A single leucine lay at the heart of the site on this target, a DUF4376 domain-containing protein, surrounded by hydrophobic side chains from a 66-residue minibinder. All structures and binding effects described here were computed, not measured.

Target sequence: MRVYFKKSNLKEYVIWPVPTNTKDYYQVEVDSESDLYGKTAVKTKNGIVLVEPAPTSYHKWSGTEWIISPEQQAIKKNEEIAIMRERINALRDEKSAGGVFVEQLGKWFDSDDKAQKKLLGLKATMDLIGTEMTVDWTCADNTDFEGFGKAHLTAVIAAILQAENHNHTIARQHKAALEQAENPLEYDYLAGWTKNYEDFLNEQNEKLSLP

Starting binder: VENPIIKYYRKRPAGGESSDEDDLEEEFEDEDDRELVARFSIWKKALGLNDEEFLEFLEAASRRRR

Folding the sequences together gives this model.
Amino acid sequence: MRVYFKKSNLKEYVIWPVPTNTKDYYQVEVDSESDLYGKTAVKTKNGIVLVEPAPTSYHKWSGTEWIISPEQQAIKKNEEIAIMRERINALRDEKSAGGVFVEQLGKWFDSDDKAQKKLLGLKATMDLIGTEMTVDWTCADNTDFEGFGKAHLTAVIAAILQAENHNHTIARQHKAALEQAENPLEYDYLAGWTKNYEDFLNEQNEKLSLP
Amino acid sequence: VENPIIKYYRKRPAGGESSDEDDLEEEFEDEDDRELVARFSIWKKALGLNDEEFLEFLEAASRRRR
Repeated sequence: MRVYFKKSNLKEYVIWPVPTNTKDYYQVEVDSESDLYGKTAVKTKNGIVLVEPAPTSYHKWSGTEWIISPEQQAIKKNEEIAIMRERINALRDEKSAGGVFVEQLGKWFDSDDKAQKKLLGLKATMDLIGTEMTVDWTCADNTDFEGFGKAHLTAVIAAILQAENHNHTIARQHKAALEQAENPLEYDYLAGWTKNYEDFLNEQNEKLSLP
Repeated sequence: VENPIIKYYRKRPAGGESSDEDDLEEEFEDEDDRELVARFSIWKKALGLNDEEFLEFLEAASRRRR
């Protein structure tokens, strides 16, 4: 059977009725209409051929195969880099806000924005009262640190800001390396972060797990 | 890659007056850098530290973690 592919747009074809102006069409013989299913028409040096569709929206027909042009490669790569930069930022924030271990105190403390706001408010209260005050402060494991004073608060906020500073540096290092990666979506950004409380719990659970 | 926040506190004039929040948009084009420096400056002020003391405060544990 004969199929008429429109010269101005190979996605448009007619089988019946036969076009009045056949000069506007490429004519292709197929065995049946089912030969068109799941195929796309492309131009080759030997005429119109039915092939599998482009693997992605970035692919263009070269005359012999589906390729990604240099221009489309750059667009695709920039989009992938943008995705990965957002993933790096999300992991940075997860590691920084997910709790800190304060070695001097031997406890895990919350480090998210709410915790920092509470620490700032406590610091302001301690300064306002003008005497050595203490409180019971809730640790990341929901136990209380009794007698939590200015020195303890200073140790906790030091650990928080140091983790944030470290993770900011690690994120910048990953983003710089990502810019040089041949395959941005395969870039491994998991290394270098501070451990958060969830990391600690997962490590403890792995140690206690039975074979 | 050098941490631009550490560089920021190193470059500041000794004993400089605090007008830090208005200058952050001019100093940092990266919003993440500006947000972190803004939080750091709040804590630097709350702790009563000068720039050199605050740098030591931030860097002491970084040495231990490298």

That leucine, target Leu161, met Phe40 and Trp43 from the binder's third helix and Phe54 and Leu58 from its fourth. Nearby, binder Asp32 and Asp33 faced a basic patch formed by target Arg92, Arg172 and Lys175, while the binder's N-terminus lay along the target helix carrying Asn165 and Thr169. Each round applied a set of mutations to the best design so far.

Taken as a set, the first round's L36Y+R39K+R65A appeared to favor predicted binding. On the binder's third helix, Tyr36 kept the leucine's packing against target Glu164 and His168 and added a hydrogen bond to Asp93, plausibly a better match for such polar surroundings. Binder Lys39 preserved the salt bridge to target Glu164 and also reached Gln116, while Ala65 replaced an arginine that had only grazed the target. All three mutations were carried forward.

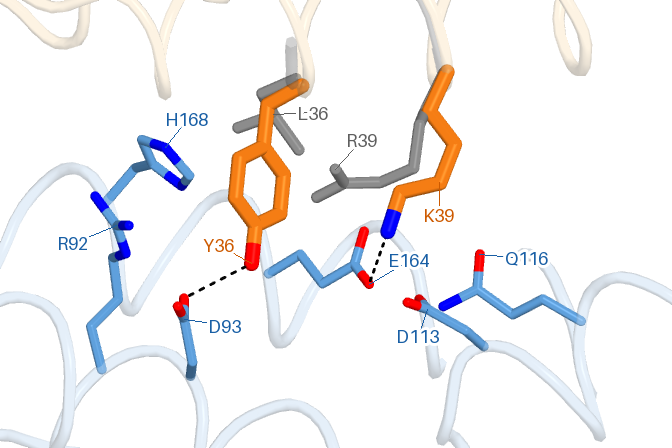
L36Y+R39K near target Asp93, Gln116, Glu164 and His168, with old side chains in gray, new ones in orange and target residues in blue. Each close-up shows one of several predicted models, with close polar atoms joined by dashes; some don't hold up in repeat predictions, and the text doesn't count them.

Bearing P4A+F40Y+A65S in round two, the binder was predicted to bind less strongly. Ala4, in its first helix, gave up the proline's contact with target Arg172, and Ser65 made no lasting contact. Binder Tyr40 still lay against target Leu161 and gained hydrogen bonds, including one to Glu164. These may not have repaid the cost of taking a hydroxyl out of water, though the lost proline could equally have mattered.

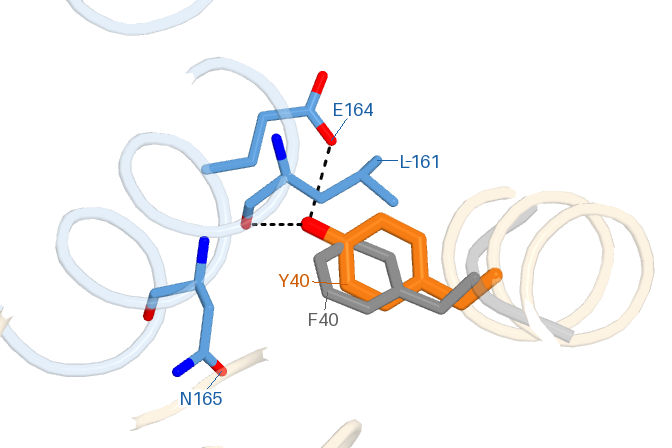
F40Y beside target Leu161, Glu164 and Asn165.

Versus the best design so far, round three's D33T+F57K+S62D was modelled as a much weaker binder. Its Thr33 hydrogen-bonded to target His168 and Arg172, and its Asp62 to target Gln162. On the fourth helix, however, Phe57 had covered target Thr154 and Ala158, and lysine found no steady partner. The new polar contacts probably could not replace a ring resting on those small side chains.

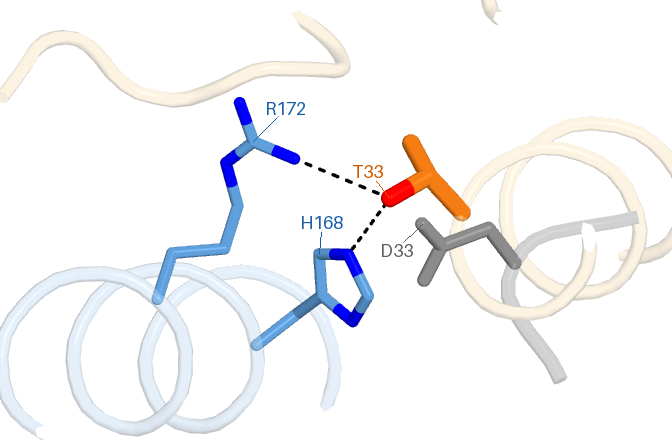
D33T with target His168 and Arg172.

When it came to I5V+D32F+F40I in round four, computed binding got worse. Binder Ile40 touched only target Leu161, whereas the phenylalanine had also spanned Glu164 and Asn165, suggesting that a branched side chain lacked the reach. Binder Val5 lost the packing on target His168, and Phe32 traded the salt bridge with target Arg92 for glancing contacts.

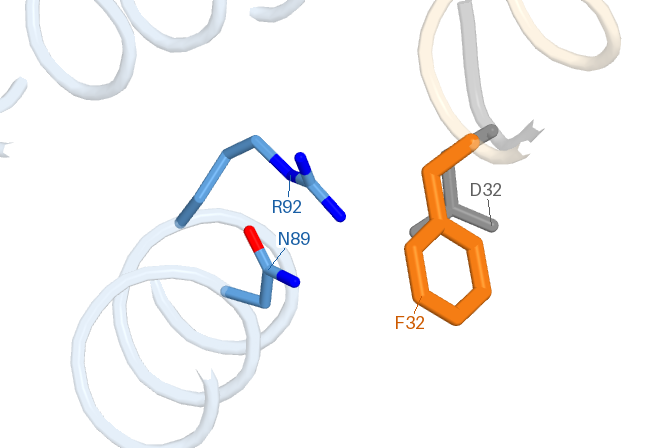
D32F near target Asn89 and Arg92.

Taken together, D32P+F57R+R64K in round five appeared to disfavor predicted binding severely. The binder could not be placed reliably on the target, so there were no new contacts to interpret. Proline may have disturbed the third helix, and arginine put a charge where binder Phe57 had provided nonpolar packing.

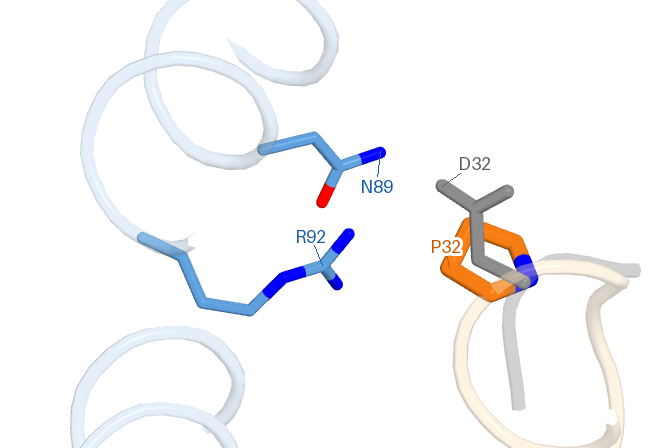
D32P shown with target Asn89 and Arg92.

With D32W+K39E+F57Y in round six, the binder was expected to bind far less strongly. Its Glu39 hydrogen-bonded to target Gln116 but set a negative charge beside Glu164, the lysine's former salt-bridge partner, making repulsion a likely cost. Binder Tyr57 hydrogen-bonded to the backbone of target Ala158 but left Thr154, and binder Trp32 leaned on target Arg92 without pairing with its charge.

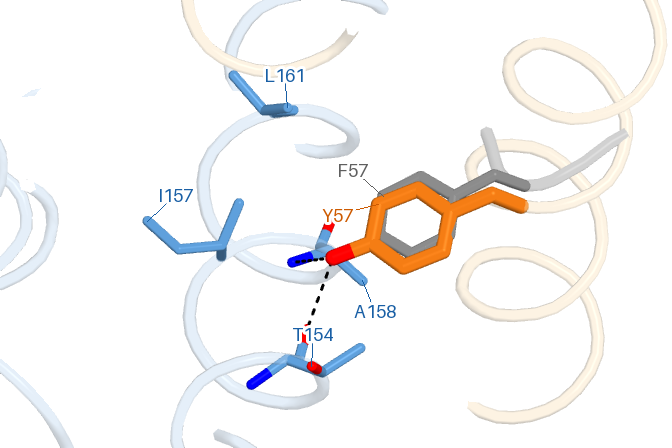
F57Y among target Thr154, Ile157, Ala158 and Leu161.

Against the best design so far, round seven's D32N+A61G+A65V was predicted to be about as good a binder, and it was not kept. Asn32 lost the salt bridge to target Arg92 but also removed a negative charge near target Asp93, so the effects may have cancelled. Binder Gly61 gave up most of the alanine's contact with target Ala158 and Gln162, and Val65 held no contact.

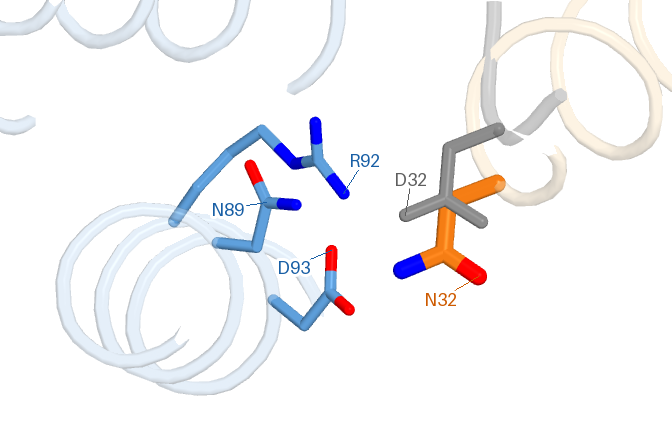
D32N near target Asn89, Arg92 and Asp93.

As for E29Q+Y36W+L58R in round eight, modelled binding got much worse. In a binder loop, Gln29 lost the glutamate's salt bridges to target Arg85 and Arg172. Binder Trp36 hydrogen-bonded to target Asn165 instead of Asp93, and Arg58 abandoned target Leu161. Both charge pairing and hydrophobic packing had suffered, so no single mutation could be blamed.

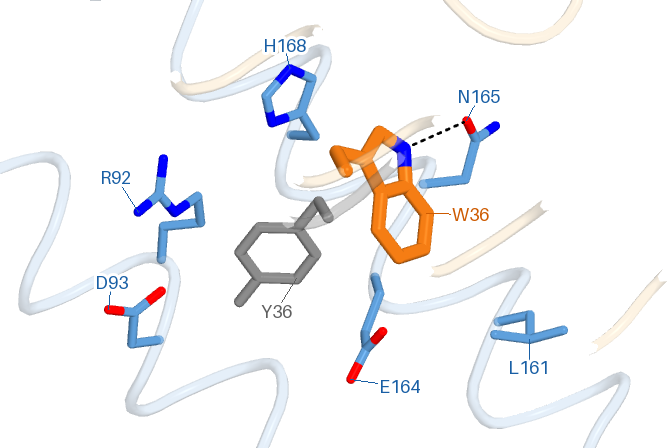
Y36W with target Asp93, Glu164, Asn165 and His168.

As a group, D32K+F40V+L58Y in round nine appeared to disfavor computed binding strongly. Binder Val40 only brushed target Leu161, again suggesting that this position needed a larger side chain. Lys32 brought a positive charge toward the target's basic patch and found no partner. Binder Tyr58 stayed on target Leu161 and added a hydrogen bond to Asn165, which did not rescue the set.

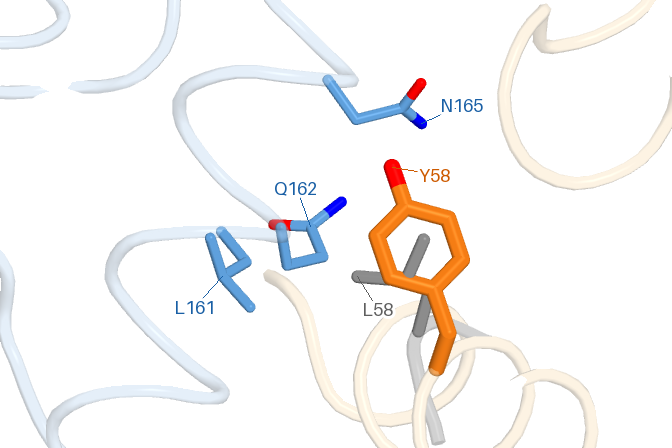
L58Y beside target Leu161, Gln162 and Asn165.

Carrying Y36L+K39L+A61L in round ten, the binder was predicted to hold the target less tightly. All three leucines packed, with Leu39 and Leu61 reaching target Leu161. However, Tyr36's hydrogen bond to target Asp93 and Lys39's salt bridge to target Glu164 were gone. Extra hydrophobic contact seemed a poor substitute for complementing these acidic residues.

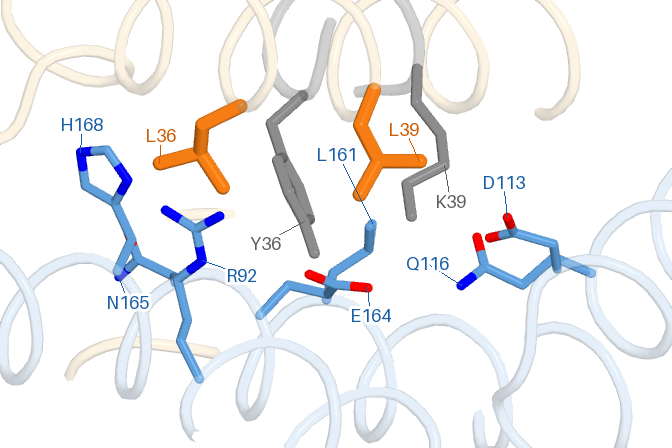
Y36L+K39L near target Gln116, Leu161, Glu164 and His168.

Compared with the best design so far, round eleven's D30N+I42R+L58W was computed to be much the weaker binder. Its Asn30 lost the loop's salt bridge to target Lys175, its Arg42 lost the isoleucine's packing on target Leu120, and its Trp58 lay against target Asn165 instead of Leu161. The indole may have been too bulky for the space leucine had filled.

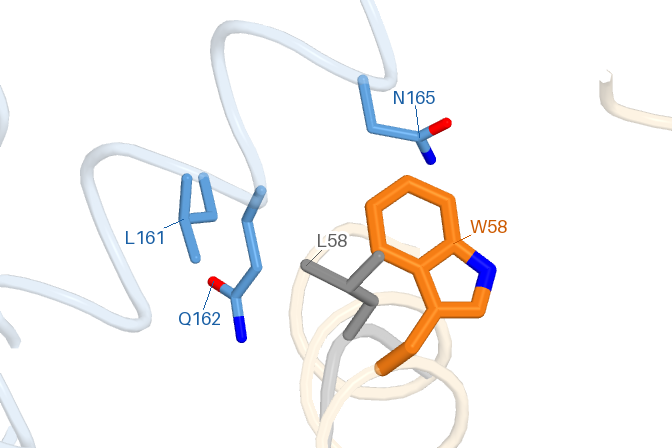
L58W with target Leu161, Gln162 and Asn165.

When it came to D30E+D32Y+L58M in round twelve, predicted binding stayed about where it was, and the variant was set aside. Binder positions 30 and 32 lost their salt bridges, although Glu31 gained one with target Arg85, perhaps in compensation. Binder Met58 slipped off target Leu161, so losing that contact could not by itself explain the earlier results at position 58.

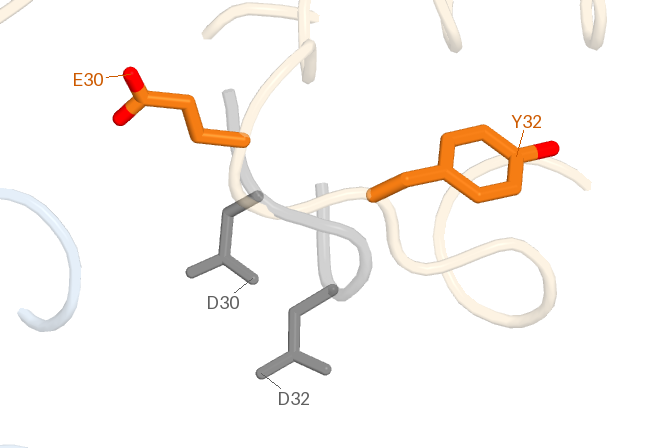
D30E+D32Y, with the old binder laid onto the new pose and no target residue close enough to draw.

Taken together, D33Q+F54M+A61L in round thirteen appeared to disfavor modelled binding heavily. Binder Gln33 lost the aspartate's light contact with target His168 and Arg172, and Met54 failed to reproduce the phenylalanine's packing on target Leu161. Binder Leu61 reached Leu161 but left target Ala158, possibly because it was too large to sit as alanine had.

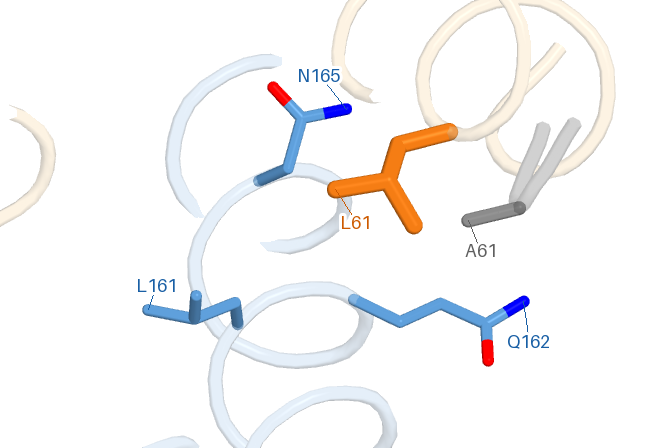
A61L near target Leu161, Gln162 and Asn165, with the old binder laid onto the new pose.

Bearing I5E+D32E+L47Y in round fourteen, the binder was predicted to bind far more weakly. Yet its Glu32 paired with target Arg92 and Lys175, and its Tyr47 settled against target Lys123, Thr154 and Ile157. The losses were near the N-terminus, where Glu5 left target His168 and Asn3 stopped hydrogen-bonding to target Asn165. The contacts did not fully explain so large a drop.

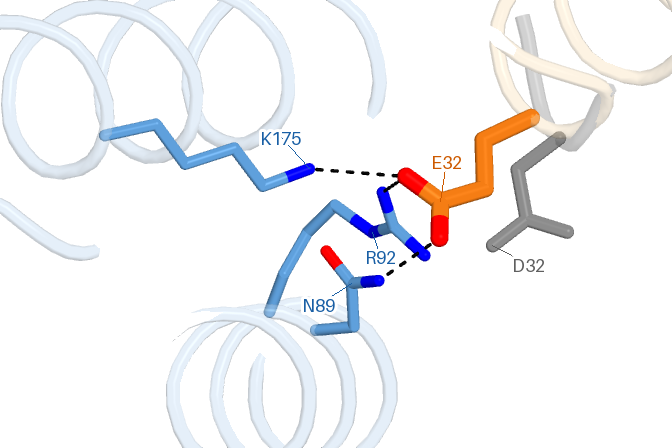
D32E with target Asn89, Arg92 and Lys175.

Versus the best design so far, round fifteen's N3S+P4V+S62E was modelled as the stronger binder. Its Ser3 kept a hydrogen bond to target Asn165 while shedding the asparagine's others, and its Val4 preserved the packing on target Arg172. On the fourth helix, the longer Glu62 hydrogen-bonded to target Gln162, which serine had hardly reached. Binder Asp32 also regained a salt bridge with target Lys175. Any of these changes may have helped, and all three mutations were carried forward.

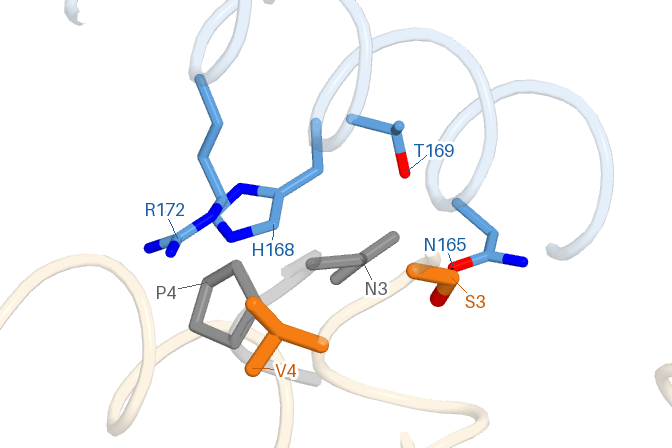
N3S+P4V along target Asn165, His168, Thr169 and Arg172.

As for D33I+L47A+L58K in round sixteen, computed binding got much worse, and no trustworthy binding arrangement emerged. In the best design so far, binder Asp33 hydrogen-bonded to target His168 and formed a salt bridge with Arg172, neither of which an isoleucine side chain could do. Binder Lys58 also put a charge where leucine had met target Leu161, another plausible cost.

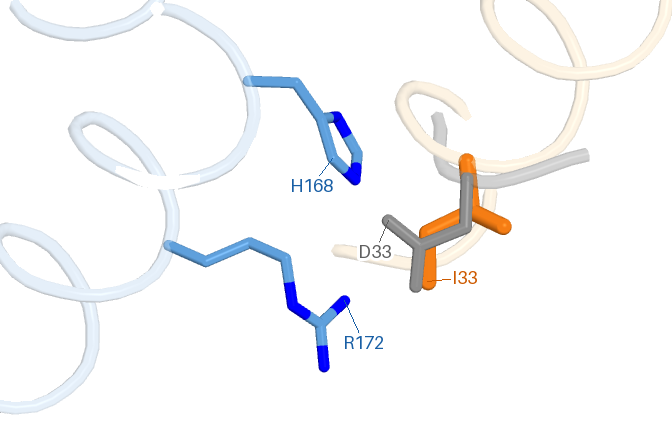
D33I shown with target His168 and Arg172.

Taken as a set, V1M+S3D+F40H in round seventeen appeared to disfavor predicted binding. Binder His40 still touched target Leu161 and Glu164 and hydrogen-bonded to Asn165, but its more polar ring may have suited the leucine less well. In the N-terminal loop, Asp3 lost the serine's hydrogen bond to target Asn165, and Met1 exchanged target Thr169 for Arg172.

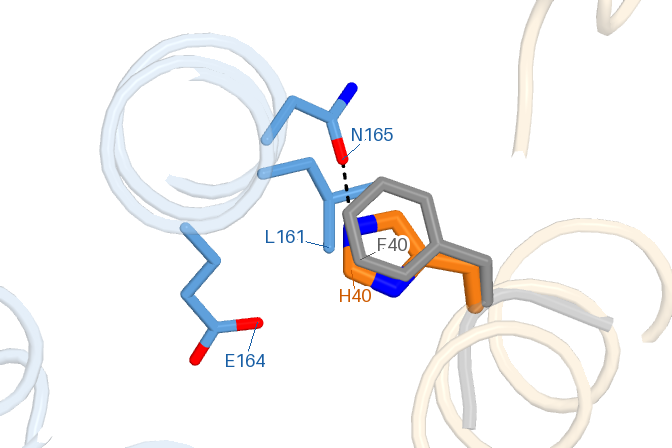
F40H beside target Leu161, Glu164 and Asn165.

With V1I+I42N+E62A in round eighteen, the binder was expected to bind with roughly unchanged strength, and the mutations were not kept. Ile1 stayed on target Gln173, Asn42 gave up only a faint contact with target Leu120, and Ala62 held target Gln162 through a backbone hydrogen bond. Binder Tyr36 swapped its hydrogen bonds with target Arg92 and Asp93 for others to the target backbone, suggesting that its exact partners could vary.

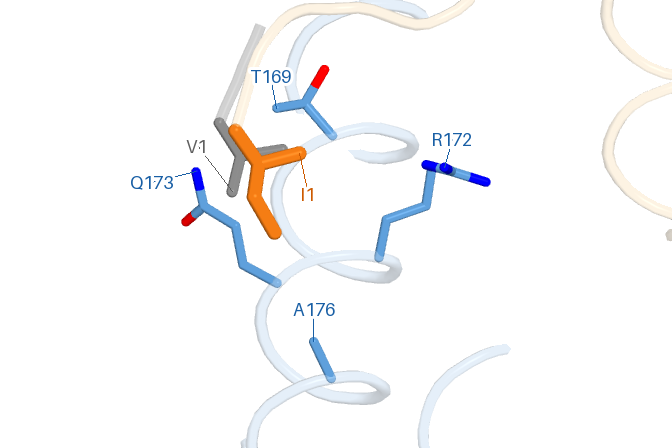
V1I near target Thr169, Arg172, Gln173 and Ala176.

The best design overall came from round fifteen. It combined L36Y+R39K+R65A with N3S+P4V+S62E and was predicted to bind far better than the starting binder, through a confidently modelled interface.

Final binder: VESVIIKYYRKRPAGGESSDEDDLEEEFEDEDDREYVAKFSIWKKALGLNDEEFLEFLEAAERRAR

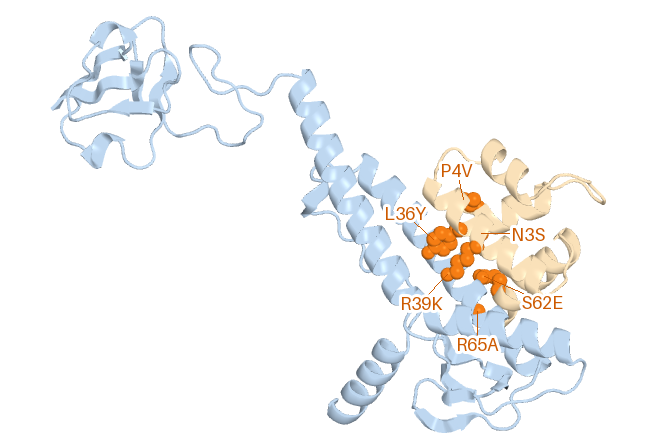
The whole final complex, with the target in pale blue, the binder in pale orange and side chains that differ from the start as orange spheres.

The predictions favored a hydrophobic center: binder Phe40, Trp43, Phe54 and Leu58 around target Leu161, with binder Phe57 and a small residue at 61 over target Ala158. Every set that replaced one of these phenylalanines fared worse, while Trp43 was never varied. Around that center, they favored Tyr36 among the target's polar groups, a positive residue at 39 facing target Glu164, and Asp33 toward target His168 and Arg172. At the edges, the best design paired Ser3 with target Asn165, Val4 with target Arg172 and Glu62 with target Gln162. Binder positions 30, 32, 42, 62 and 65 each tolerated some change.

The predictions argued against branched or more polar side chains at 40, a charge or hydroxyl at 57, basic or aromatic residues at 58, leucine at 61 and an acid at 39. Because mutations always came in sets, these preferences remained inferences, but added hydrogen bonds repeatedly failed to rescue designs that had lost a central phenylalanine.